Mutating a Nanobody Against a Tlp Homolog

The target is the protein Tlp homolog from Eubacteriales: MDINMKQTKNPDNRVAEEERVKTKINKTMHNAEVANEILEKTNDDLLKKRLIEKNSRRQDAVRKMKEEIDEDKT

The starting binder is a nanobody, numbered sequentially along its chain: QVQLQESGGGLVQPGGSLRLSCAASGSLEDYDIVGWYRQAPGKQREPVAISKLFESPDYAEPVKGRFTISRDNAQNKVYLQMNSLKPEDTAVYYCWLGNVFAGISSWGQGTQVTVSS

The two are predicted to dock like this:
Amino acid sequence: MDINMKQTKNPDNRVAEEERVKTKINKTMHNAEVANEILEKTNDDLLKKRLIEKNSRRQDAVRKMKEEIDEDKT
Amino acid sequence: QVQLQESGGGLVQPGGSLRLSCAASGSLEDYDIVGWYRQAPGKQREPVAISKLFESPDYAEPVKGRFTISRDNAQNKVYLQMNSLKPEDTAVYYCWLGNVFAGISSWGQGTQVTVSS
């Protein structure tokens, strides 16, 4: 018995992990919606630029999370 | 930015059914929100059905249980199944796609649905 081997993954853990990733995606989308509300209300061009760039990073993160779900289904 | 074209509208009797289709000119994978809106004569455009990724669709109260939104990413299409149609469903129906991160959206041109005897 290896001292460092304590857990074994099974199919139920994969399904639970996918649901956690989907939840993270939905929370990230919600945060982007909040940023868009601020964008519509503000006249501060520097704040607008920062929020747009932050949402771009959120989109990249969501794209990677979606790819992880798709790769697990090969 | 994709272009959207609706089809499947027309004249139908009360109690009838229609299936609206929305064809996108490109991939839907970059769009995280799909929806259908409608505008009746003399009224403002209103949401009918909104579908976000990994969430149950949200429906306007007058259409709950009668309308069903769905998407087919492989065919780049969005659908609205409309059952038990009523005269108050008469409107121009618009398909809408959104990417909440880029602040980009596209509207279709609209398709007329008329529910009349």

All structures and binding effects described here are computed predictions, not measurements.

The first trial combines K52N in the binder's CDR2 with N99H in CDR3, and predicted affinity falls. Lys52 forms a salt bridge with the target's Glu33, while Asn99 only grazes the target's Gln59. The variant cannot be placed reliably on the target. Losing the charge pair is a plausible cause, but the two mutations are not tested separately.

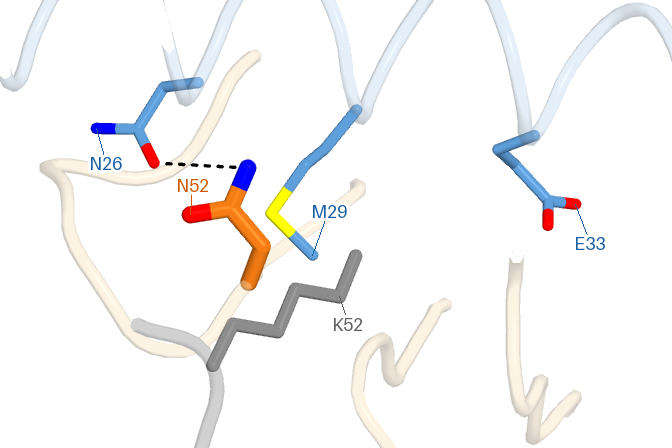
K52N near the target's Asn26, Met29 and Glu33, with the old side chain gray, the new one orange and target residues blue. In every panel, a dashed line is a polar contact in that particular model; only those that persist from model to model count as bonds in the text.

With V100W, in CDR3, predicted affinity also falls. Val100 rests against the target's Met29, Ala32 and Glu33, and its backbone hydrogen-bonds to the target's Asn36. No dependable binding mode emerges with tryptophan, whose large ring system probably cannot fit where the backbone comes so close to the target helix.

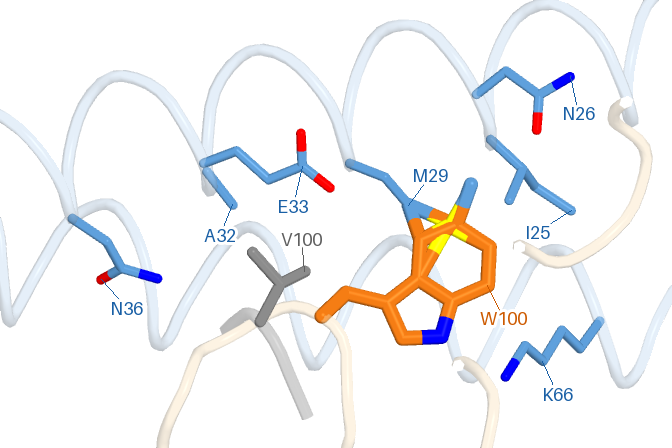
V100W beside the target's Met29, Ala32, Glu33 and Asn36.

The third trial pairs F101I with A102N, both in CDR3, and lowers predicted affinity. Phe101 lies against the target's Thr28, Met29, Ala32, Arg58, Gln59 and Val62, whereas Ala102 merely brushes Gln59. The variant's position is uncertain. Isoleucine is hydrophobic but may be too small to replace the ring, although Asn102 could share the blame.

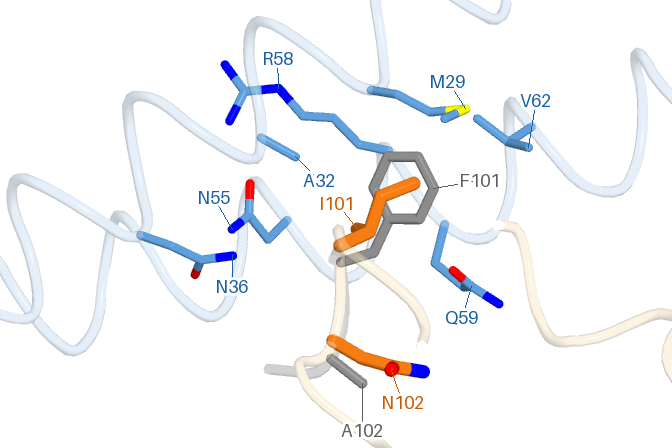
F101I and A102N near the target's Met29, Ala32, Arg58, Gln59 and Val62.

Predicted affinity falls when F54Y and F101H are made together. Phe54, in CDR2, covers the target's Lys22 and Ile25 at a separate patch from that of Phe101. Both replacements keep an aromatic ring but add polarity, which may be costly against nonpolar surfaces. The modelled complex is too uncertain to show which matters more.

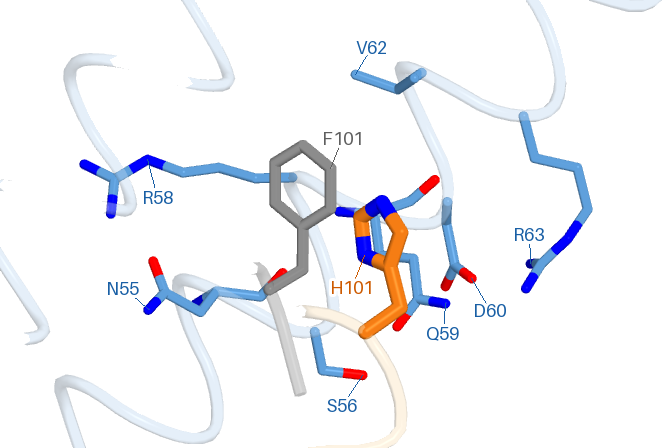
F101H, with the variant laid onto the earlier design's pose, near the target's Arg58, Gln59 and Val62.

The fifth trial, L53H with F101V, gives a fall in predicted affinity. Leu53 in CDR2 leans on the target's Met29, as does Phe101. Histidine is more polar than leucine and valine is much smaller than phenylalanine, so both may weaken the hydrophobic cover over that methionine. The variant has no well-defined place on the target.

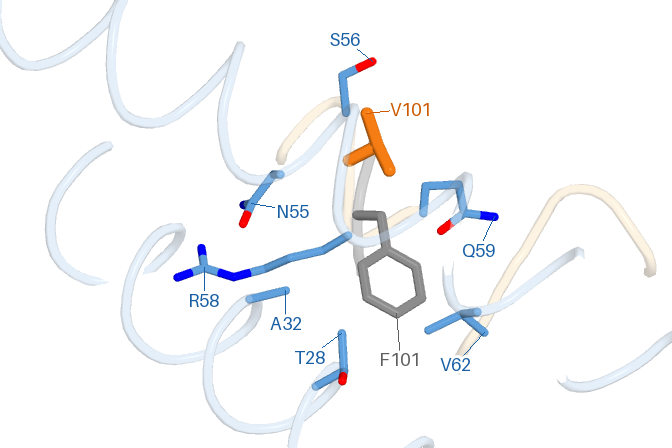
F101V among the target's Thr28, Ala32, Arg58, Gln59 and Val62.

Combining E29W in CDR1 with F101I reduces predicted affinity. Glu29 hydrogen-bonds through its backbone to the target's Lys66, an interaction that tryptophan could in principle keep, but no trustworthy complex results. Both variants carrying Ile101 fare badly, which casts suspicion on it without clearing Trp29.

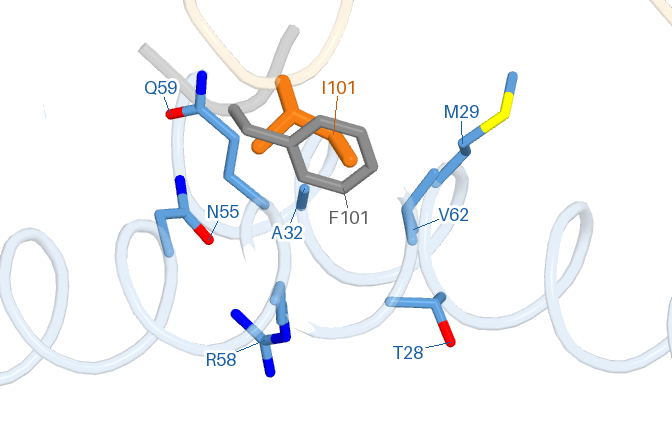
F101I near the target's Thr28, Met29, Ala32, Arg58 and Val62.

When F54S is made alone, predicted affinity falls. Serine is too short and polar to reproduce the ring's contact with the target's Ile25 and Lys22, whose long side chain offers a hydrocarbon surface despite its charged tip. The binder's placement becomes unreliable, suggesting that this patch helps anchor it.

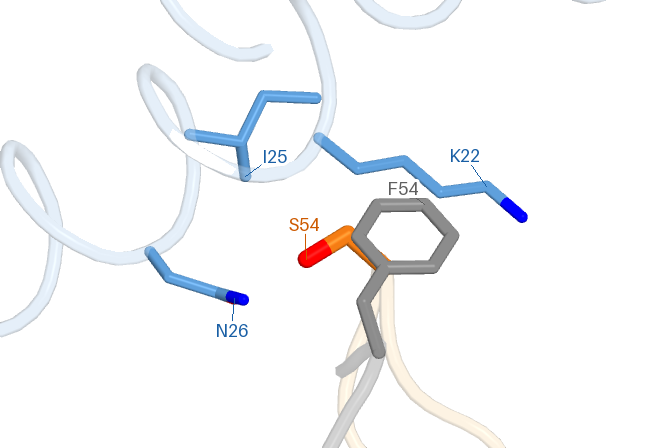
F54S opposite the target's Lys22, Ile25 and Asn26.

D30S, in CDR1, leaves predicted affinity about the same. Asp30 makes only a glancing contact with the target's Arg63, and serine makes no persistent contact. The aspartate seems to contribute little in this design, and the mutation is not kept.

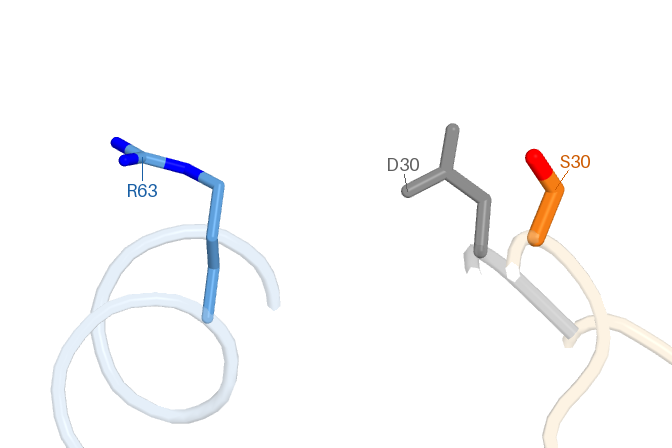
D30S near the target's Arg63.

With E29D, predicted affinity holds roughly steady. The shorter residue keeps the negative charge, but the backbone hydrogen bond to the target's Lys66 fades to a faint touch. That bond appears dispensable here. The starting design remains the running best.

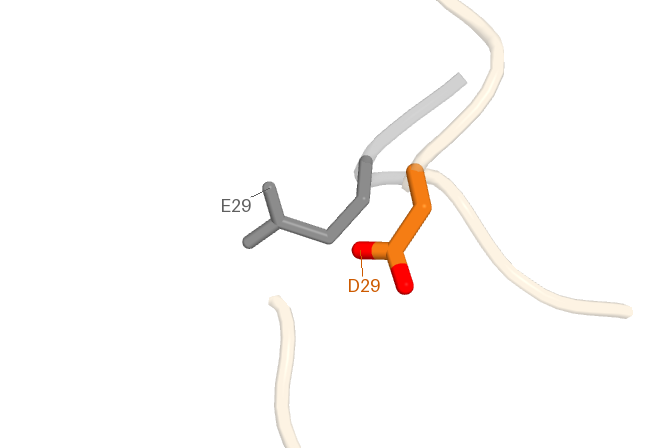
E29D, with no target residue close enough to be drawn.

The tenth trial makes F101L alone, and predicted affinity falls. The ring's broad contact, stretching from the target's Thr28 to Val62, gives way to an uncertain binding mode. With no second mutation to blame, the result suggests that hydrophobicity is not enough and that the size and flat shape of phenylalanine matter.

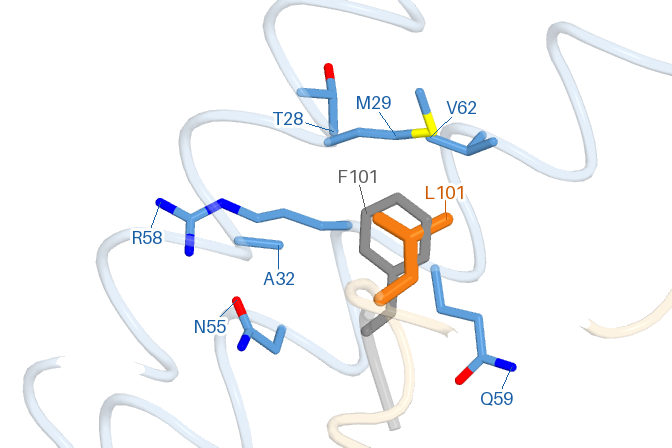
F101L among the target's Thr28, Met29, Ala32, Arg58, Gln59 and Val62.

D32E in CDR1 together with D58N in CDR2 raises predicted affinity sharply. Like Asp32, Glu32 touches the target's Met29, but it also forms a salt bridge with the target's Lys66, presumably because its extra methylene group brings the carboxylate within reach. Binder position 58 has no lasting target contact before or after. The gain comes although Glu55 slips from the target's Asn26 and Val100 from the target's Ala32 and Glu33. The new bridge is the visible explanation, but a contribution from Asn58 cannot be excluded. Both mutations enter the running best.

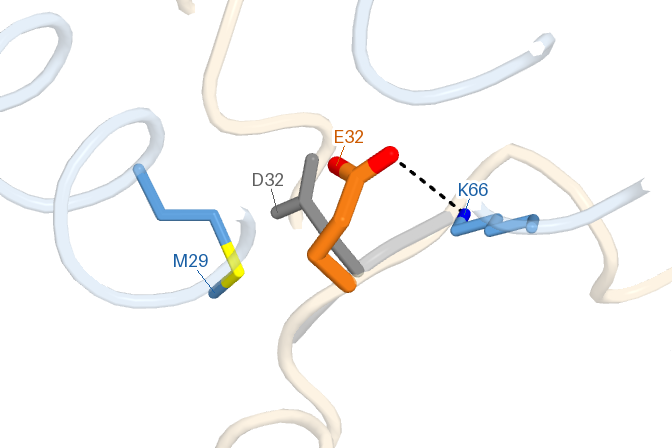
D32E beside the target's Met29 and Lys66.

E32N, made on this new running best, lowers predicted affinity. Asparagine still touches the target's Met29 but forms no salt bridge, and the binder's Glu29 loses its hydrogen bond to Lys66 as well. Glu55 and Val100 recover contacts with the target's Asn26 and Ala32, and Asn99 gains a hydrogen bond to the target's Gln59, yet these do not compensate. Taken with the original aspartate, this suggests that position 32 benefits from both charge and length. Glu32 stays.

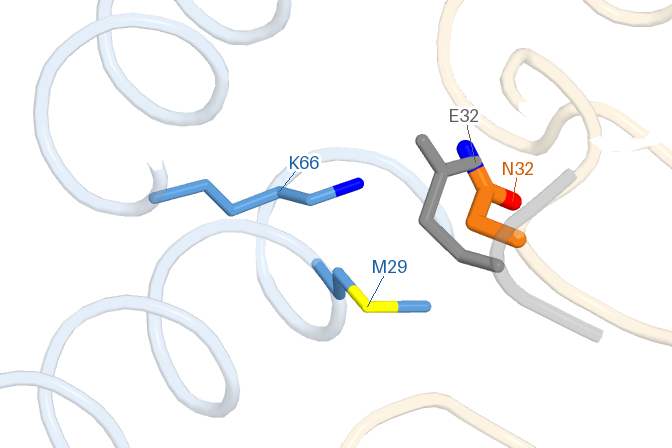
E32N beside the target's Met29 and Lys66.

Next come L53Y and N99K, and predicted affinity falls. Tyr53 keeps leucine's contact with the target's Met29 and extends to Lys66, while Lys99 loses asparagine's light touch on the target's Gln59. Glu55 and Val100 regain their earlier contacts, but Phe101 leaves the target's Thr28, and a salt bridge that Asp30 makes with the target's Arg63 in the running best disappears. The binder may be shifting in its site, though neither mutation can be singled out.

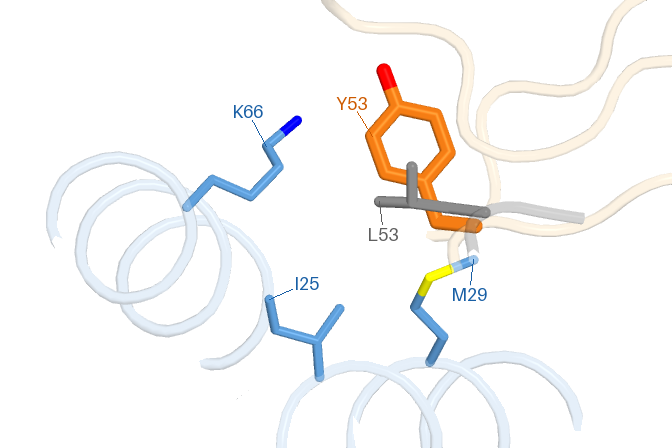
L53Y near the target's Ile25, Met29 and Lys66.

With E55Q, in CDR2, predicted affinity rises. Glu55 only skims the target's Asn26 in the running best, whereas Gln55 settles against it. The two side chains are similar in size, so the likely advantage is that a neutral amide costs less to withdraw from water than a carboxylate facing an uncharged partner. Gln55 is carried forward.

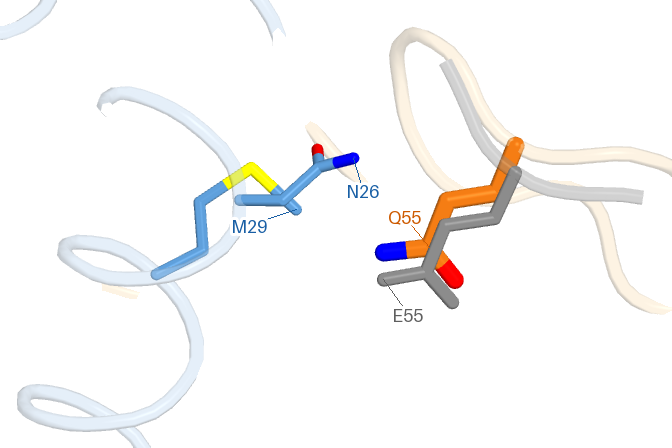
E55Q near the target's Asn26 and Met29.

G98R, in CDR3, brings a rise in predicted affinity. Glycine makes no stable target contact, but arginine lies along the target's Glu33 and forms a salt bridge with it. Val100 regains its contact with that glutamate, while Lys52 gives up its own bridge to it. One positive partner thus replaces another, and the benefit may come from the added packing. Arg98 joins the running best.

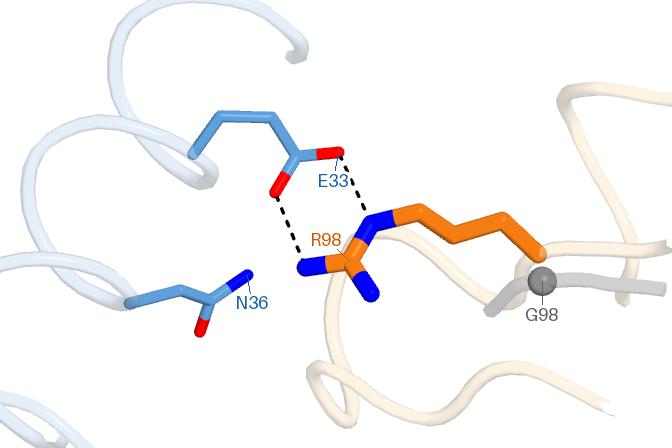
G98R beside the target's Glu33 and Asn36.

When F101H is made alone on this design, predicted affinity falls steeply. Phenylalanine's contacts with the target's Thr28, Met29, Ala32, Arg58, Gln59 and Val62 are replaced by no credible binding mode. Histidine is flat and aromatic, but probably too small and polar for this site, and the gains elsewhere do not rescue it.

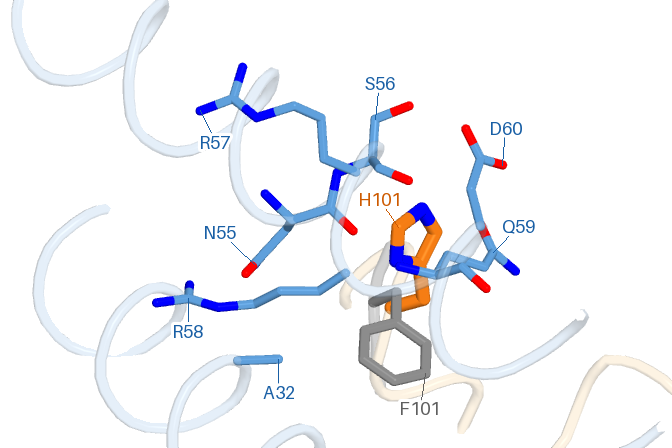
F101H, with the variant laid onto the earlier design's pose, near the target's Ala32, Arg58 and Gln59.

The best design overall carries D32E, E55Q, D58N and G98R, and its predicted affinity is far above that of the start: QVQLQESGGGLVQPGGSLRLSCAASGSLEDYEIVGWYRQAPGKQREPVAISKLFQSPNYAEPVKGRFTISRDNAQNKVYLQMNSLKPEDTAVYYCWLRNVFAGISSWGQGTQVTVSS

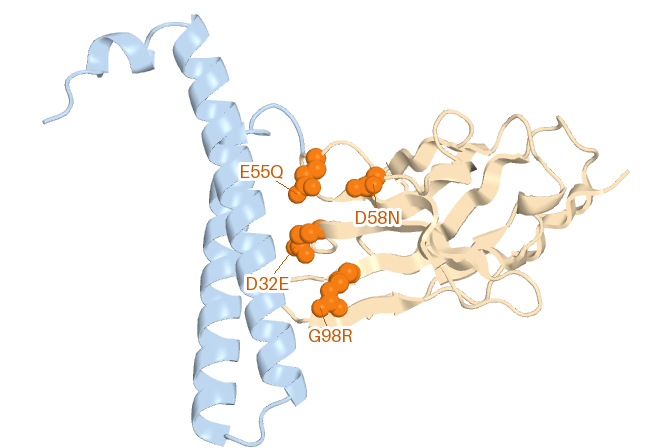
The whole final complex, with the target pale blue, the binder pale orange and the side chains that differ from the start as orange spheres.

Against this helical surface, the predictions favor a hydrophobic center with well-matched polar residues around it. Binder position 101 wants phenylalanine, spanning the target's Thr28, Met29, Ala32, Arg58, Gln59 and Val62. Phe54 covers the target's Lys22 and Ile25, and in the final design Ile69 too. Leu53 and a compact Val100 help enclose the target's Met29, with the Val100 backbone bonded to Asn36.

Around that center, the predictions favor arginine at binder position 98 for the target's Glu33, neutral glutamine at 55 for the target's Asn26, and glutamate at 32. Glu32 keeps its contact with the target's Met29 in the confidently modelled final complex, but its bridge to Lys66 is no longer evident, so that explanation deserves caution. Glu29 and Asp30 engage the target's Lys66 and Arg63, although each tolerates a substitution in the starting design. The changes to avoid are smaller or more polar residues at 101, serine at 54, tryptophan at 100 and asparagine at 32.